A minibinder against the YCII-related domain-containing protein of Chitinophaga terrae

The binder covers a surface built mainly from β-strands of the YCII-related domain-containing protein of Chitinophaga terrae. This surface offers a strand edge for backbone hydrogen bonds and a patch of aromatic and aliphatic side chains with polar neighbours. The 94-residue minibinder pairs its second strand with that edge and lays a loop and its first and third helices against the target.

Target sequence: MGPVDYNSLHHAMVFFERLKENDKRREAFYSCLEQRGKVCLRGNAQNNACEFILFFVSDHSELWELIEQDPGIQSGYCRLTDAYPVLLTATRQTASPSAIK

Starting binder sequence: PAFGAVAPFVIELDDGITISVELPPPLGPQPNKRSRERFRRLAAALREFVAEYQEARRRGESFEEVLERALASDDDDDQAVYALLEFLYRLLQQ

In silico complex, binder last:
């Protein structure tokens, strides 16, 4: 694997500033994304002033499209503050990798 | 290159499993002071967790015990790192 390829994105941790309480549309949106495997986890920080979401996407374009479709963004209930790619690997040292895939 | 890739953070679990986390530079708009501080705080939280776990492992504590303690803390951007680690740990336990 050569240098990091920012156009080839698998996981991204995205932070939002909460400006107003979420509504049912936003919750349904993220439930759908969780069911489709596009969102891996959601959490809050800073006494609910900040929300973080781990996305699983194929590239920058998909990530941006999902964020643009977020009802909270469209309605002004939250604001995107940061997005960080995260490279995650888990290996089993005692189990042969060939036996799994 | 101010945000160049850093060596991955590596966590060895007791059952021979290794978790590796790498934080490449942030995406999106031009980095500002707040974005750079959050990035540094996330990296620091991950580094501190690895150091705490390595020390706790020597004392006989499990990864789950250390992680539960970290998740019980109620602070800022560190929660995102702990949630990420919990996600990976649970995925590996299936």
């Amino acid at each position: 694997m050569g240098p990091v390829d920012y156009n080839s994105l698998h996981h991204a941790m995205v932070f939002f500033e909460r400006l107003k309480e979420n509504d049912k549309r936003r919750e349904a949106f993220y439930s759908c994304l969780e069911q489709r495997g596009k969102v891996c986890l959601r959490g809050n920080a800073q006494n609910n002033a900040c929300e973080f979401i781990l996305f699983f996407v194929s590239d920058h374009s998909e990530l941006w499209e999902l964020i643009e479709q977020d009802p909270g963004i469209q309605s002004g209930y939250c604001r995107l503050t940061d997005a960080y790619p995260v490279l995650l690997t888990a290996t089993r040292q005692t189990a042969s990798p060939s036996a799994i895939k | 290159p101010a945000f160049g890739a850093v060596a991955p953070f590596v966590i060895e679990l007791d059952d021979g499993i290794t978790i590796s986390v790498e934080l490449p530079p942030p995406l999106g708009p031009q980095p500002n002071k707040r974005s750079r501080e959050r990035f540094r705080r996330l990296a620091a939280a991950l580094r501190e967790f690895v150091a705490e776990y390595q020390e706790a492992r020597r004392r006989g504590e499990s990864f789950e015990e250390v992680l539960e303690r970290a998740l019980a803390s109620d602070d800022d951007d560190d929660q995102a790192v702990y949630a990420l680690l919990e996600f990976l740990y649970r995925l590996l336990q299936q």

All structures and outcomes here are computed predictions about the interface, not measurements. Each round applies its swaps to the best binder so far, called the working design, and is compared with it.

Round 1. R38→L/A80→F changes a first-helix arginine that touches target F15 and Y84, hydrogen-bonds to T81 and forms a salt bridge with D82, and a third-helix alanine facing target F15 and F52. Computed binding goes down sharply. No reliable bound arrangement emerges, so lost polar bonds and crowding by phenylalanine are only possible causes.

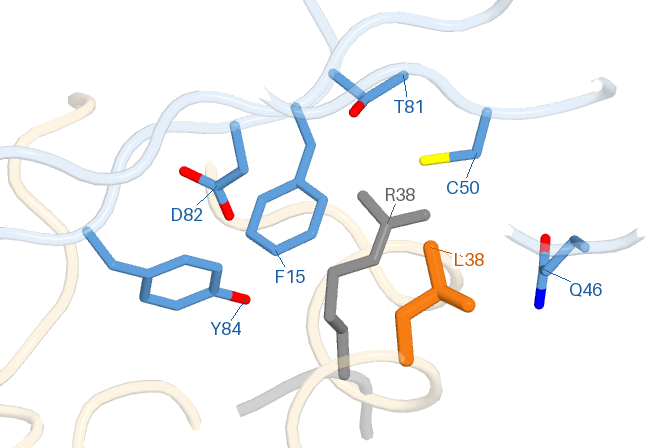
R38→L near target F15, T81, D82 and Y84, with the old side chain gray, the new one orange and target residues blue. Each close-up shows one of several predicted models, with close polar atoms joined by dashes; the text counts only contacts that most of the models share.

Round 2. L42→E/L92→F replaces a first-helix leucine on target F15 and Y84 and a third-helix leucine on target A90. Predicted affinity is lower. Binder F92 adds target Y6, but E42 only grazes the two rings, and binder S35 and R38 lose contacts with target Y84. A carboxylate probably suits this aromatic patch poorly.

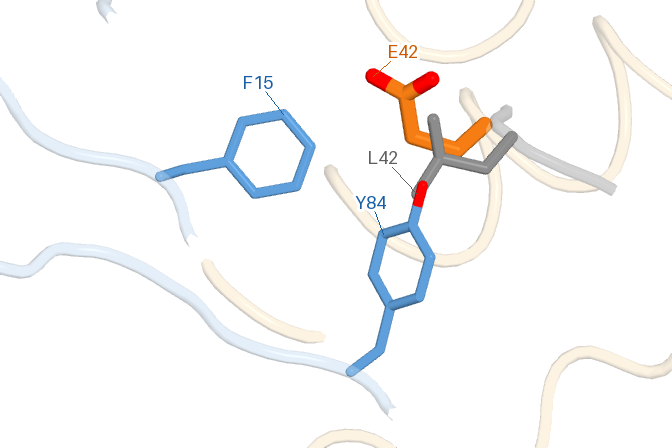
L42→E beside target F15 and Y84.

Round 3. L42→K/L88→M alters the same leucine on target F15 and Y84, along with a third-helix leucine resting on the target's own L88. Computed binding is essentially unchanged, and neither swap is kept. Both new residues retain their partners, although binder S35 and R38 lose some contacts. Lysine's long hydrocarbon stem may stand in for leucine.

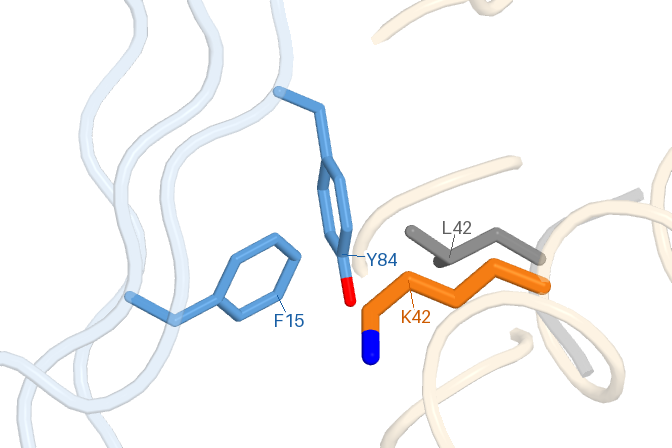
L42→K beside target F15 and Y84.

Round 4. I17→V/E22→A falls in the second strand, where I17 brushes target T91 and R92, and E22 lies against target L87 and pairs with its backbone. Predicted affinity stays about level, leaving the working design as it is. These contacts persist, suggesting that the pairing does not need the glutamate side chain.

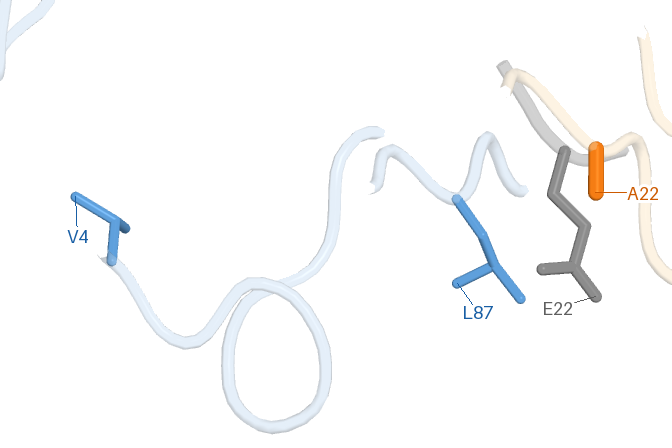
E22→A with target V4 and L87.

Round 5. S35→E/L84→W exchanges a first-helix serine, hydrogen-bonded to target D82 and through its backbone to target Y84, and a third-helix leucine set against target L54, V86 and L88. Predicted affinity is far lower, and the binder cannot be placed with confidence. Repulsion from target D82 or the bulk of tryptophan could be responsible.

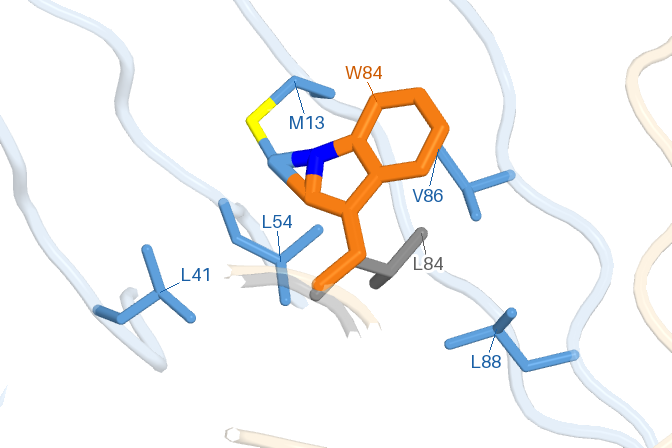
L84→W among target M13, L41, L54, V86 and L88.

Round 6. T18→P/L92→F involves a strand threonine paired with the backbone of target T91 and the leucine on target A90. Computed binding holds roughly steady, and the swaps are set aside. Proline, lacking an amide hydrogen, touches target T91 without the hydrogen bond. Binder G16 also loses its bond to target Q93, and F92 finds no stable partner. This end of the pairing seems to tolerate some fraying.

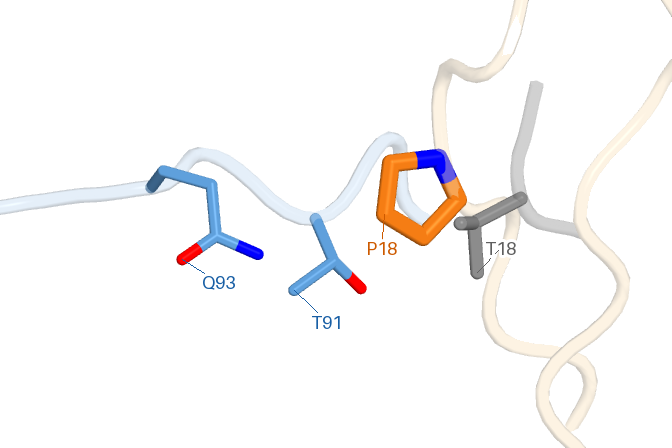
T18→P with target T91 and Q93.

Round 7. S20→R/F87→Y changes a strand serine paired with target T89 and a third-helix phenylalanine lying on target C40, L41 and L54. Computed binding goes up, and both swaps enter the working design. Binder R20 keeps the backbone bond, while Y87 retains the ring's contacts and also touches and hydrogen-bonds to target H11. The added hydroxyl is the likelier cause, although it is not tested alone.

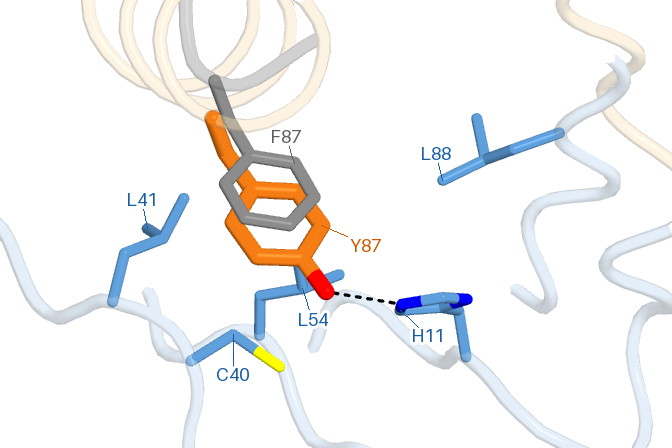
F87→Y among target H11, C40, L41 and L54.

Round 8. E22→I/R38→I replaces the glutamate paired with target L87 and the arginine spanning target F15, T81, D82 and Y84. Predicted affinity is much lower. Binder I22 preserves its contacts, but the binder shifts and I38 meets target F15, Q46 and C50. Losing the arginine's bonds to target T81 and D82 plausibly lets the first helix slip.

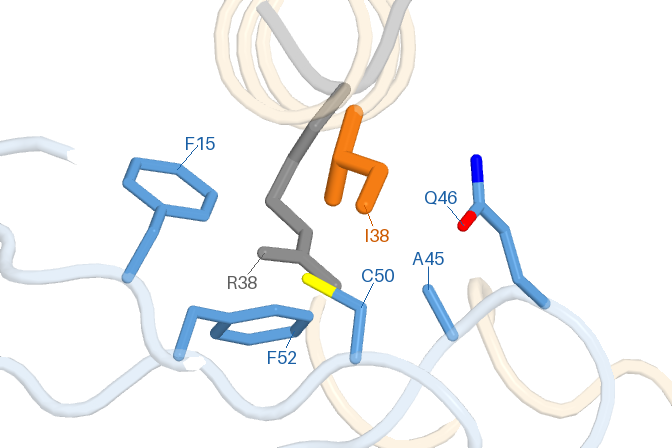
R38→I near target F15, Q46 and C50, with the old binder laid onto the new pose.

Round 9. A83→Y/L92→G acts on the third helix, at an alanine facing target L41 and F52 and the leucine on target A90. Predicted affinity is higher, and both swaps are carried forward. Binder Y83 meets the same two residues, whereas G92 only skims target A90 and R92. The larger ring may cover the hydrophobic surface more fully, though a contribution from glycine cannot be excluded.

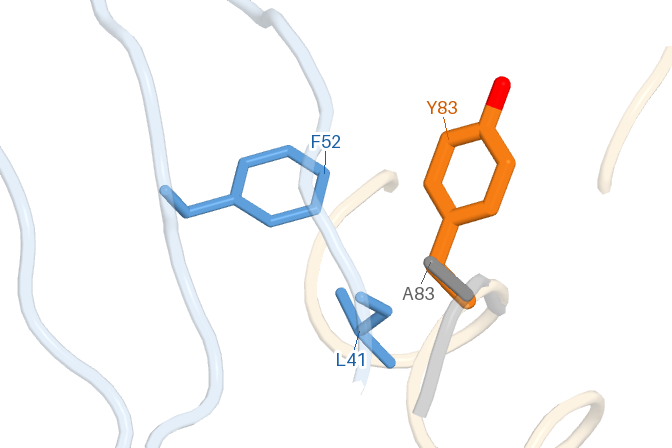
A83→Y beside target L41 and F52.

Round 10. G16→R/R38→L alters a strand glycine paired with target Q93 and the arginine that lies on target F15 and Y84 and bonds to T81 and D82. Computed binding goes down steeply, with no dependable model of the complex. Binder R38 has now been replaced alongside three different swaps, always at great cost, which suggests that its polar bonds matter.

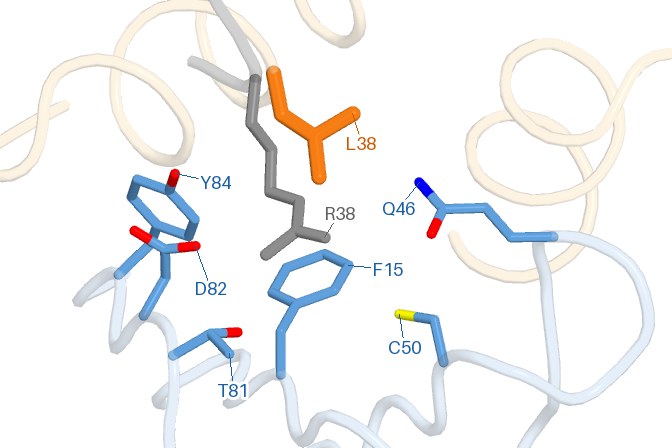
R38→L near target F15, T81, D82 and Y84, with the variant laid onto the earlier design's pose.

Round 11. P26→W/Y87→F exchanges a loop proline on target Y84 and the tyrosine hydrogen-bonded to target H11. The result is lower predicted affinity. Binder W26 touches target P85, which binder L27 relinquishes, and F87 keeps its hydrophobic contacts without the hydrogen bond. This fits a useful role for the hydroxyl, but the altered loop may share the blame.

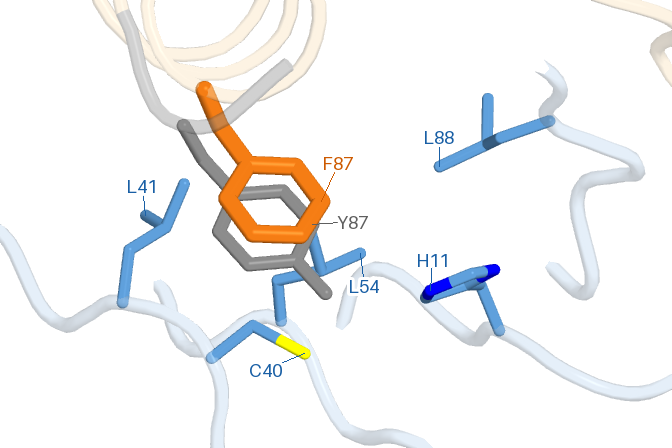
Y87→F among target H11, C40, L41 and L54.

Round 12. Q79→L/Y87→R changes a third-helix glutamine on target F52 and the tyrosine that contacts target H11, C40, L41 and L54. Computed binding goes down by a wide margin. Binder L79 stays on target F52, and R87 still hydrogen-bonds to target H11 but leaves L41. The bond alone appears insufficient when a charged chain replaces a ring on this largely hydrophobic patch.

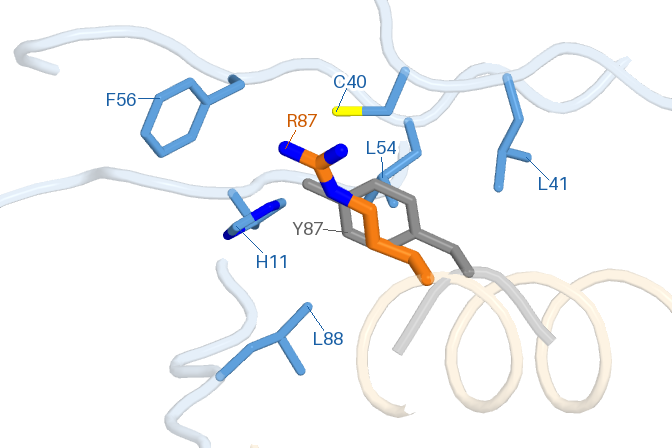
Y87→R among target H11, C40, L41 and L54.

Round 13. I17→N/D77→K replaces the strand isoleucine, now resting on target R92, and a third-helix aspartate in slight contact with target Q46. Predicted affinity is far lower. The new residues make similar contacts, which leaves the size of the loss unexplained. Elsewhere binder P24 parts from target L87 and binder Q79 from target F52, so the effect may be indirect.

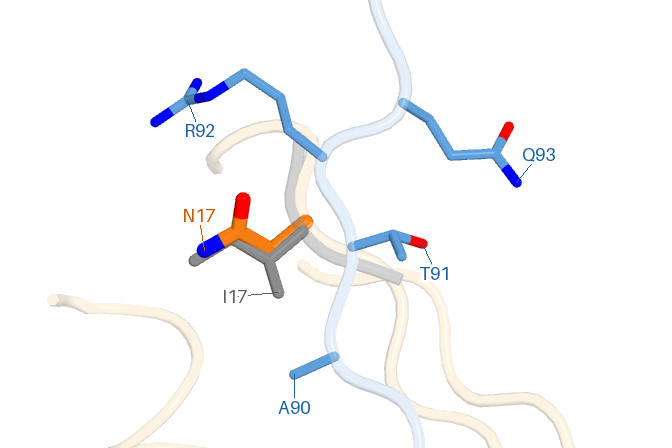
I17→N beside target A90, T91, R92 and Q93.

Round 14. E12→F/I19→V involves a first-strand glutamate with no lasting target contact and a second-strand isoleucine that grazes target T89. Computed binding goes down heavily. Binder F12 reaches target I100, and V19 lightly touches target T89 and A90. These contacts do not account for the result, which might reflect poorer packing within the binder.

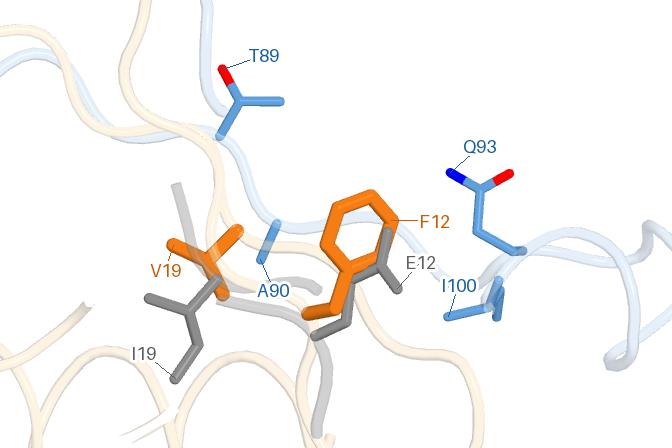
E12→F/I19→V with target T89, A90, Q93 and I100.

Round 15. P24→G/Q79→L changes a loop proline lying on target P85 and L87 and the glutamine on target F52. Computed binding goes up, and the working design takes both swaps. Binder G24 forms a backbone hydrogen bond with target P85, and L79 remains on target F52. Binder F3 also gains target Y6 and L87, and binder I19 gains target A90. Glycine's flexibility and amide hydrogen may extend the strand pairing, while leucine may better suit the aromatic ring, but their shares cannot be separated.

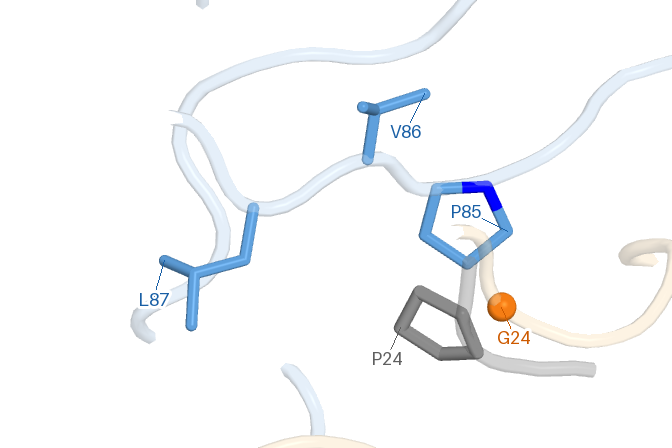
P24→G beside target P85, V86 and L87.

Round 16. P26→I/R38→E alters the proline on target Y84 and the arginine bonded to target T81 and D82. Predicted affinity is much lower. Binder I26 contacts target D82 and Y84, but E38 makes only glancing contacts, and those just gained by binder F3 and I19 disappear. Reversing the charge probably turns attraction to target D82 into repulsion.

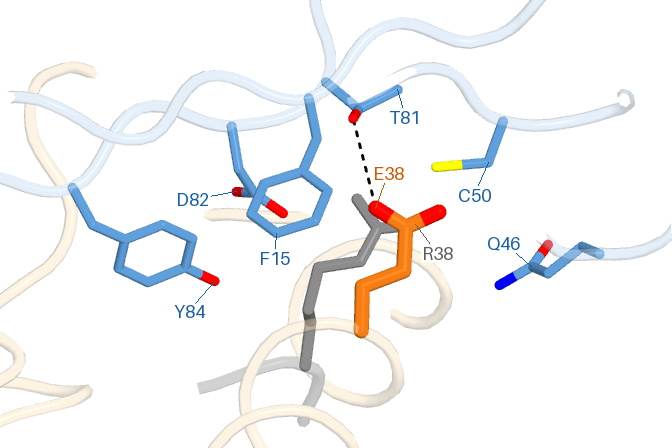
R38→E near target F15, T81, D82 and Y84.

Round 17. I17→A/L84→F replaces the isoleucine on target R92 and the leucine seated among target M13, L54, V86 and L88. Computed binding goes down greatly. Binder A17 merely brushes target T91, and binder G16 loses its bond to target Q93, while F84 keeps the leucine's partners. Alanine may support the strand poorly, or the ring may fit badly, as suspected for tryptophan in round 5.

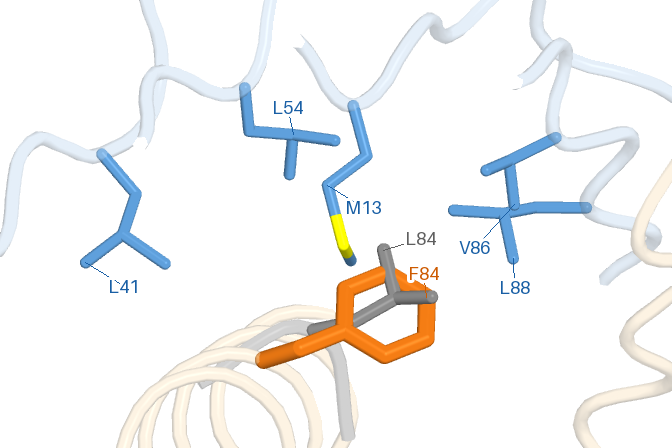
L84→F among target M13, L41, L54, V86 and L88.

The best design overall is that of round 15, which carries S20→R/P24→G/Q79→L/A83→Y/F87→Y/L92→G. Its predicted affinity is far higher than that of the starting binder, and its interface is modelled with confidence.

Final binder sequence: PAFGAVAPFVIELDDGITIRVELGPPLGPQPNKRSRERFRRLAAALREFVAEYQEARRRGESFEEVLERALASDDDDDLAVYYLLEYLYRLGQQ

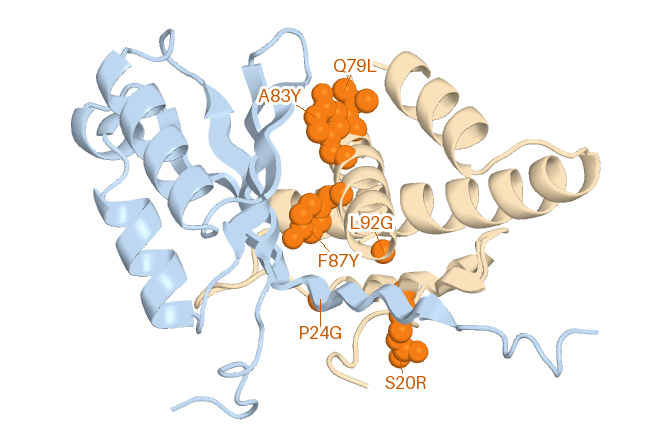
The final complex, with the target pale blue, the binder pale orange and side chains that differ from the start shown as orange spheres.

Against this target, the predictions favor a binder strand whose positions 16, 18, 20 and 22 pair with the backbone of target Q93, T91, T89 and L87, extended by glycine at 24 to target P85. A β-branched residue appears preferable at binder position 17, where valine is tolerated but asparagine and alanine accompany large losses. In the first helix, the predictions favor arginine at 38 for target T81 and D82, and a side chain with ample hydrocarbon at 42 for target F15 and Y84.

In the third helix, they favor leucine at 79 and tyrosine at 83 over target F52, leucine at 84 in the hydrophobic patch, and tyrosine at 87, which combines ring packing with a bond to target H11. They weigh against replacing binder R38, placing glutamate at 35 or 42, putting aromatic bulk at 80 or 84, or using arginine at 87. Because the swaps come in pairs, each of these preferences remains an inference.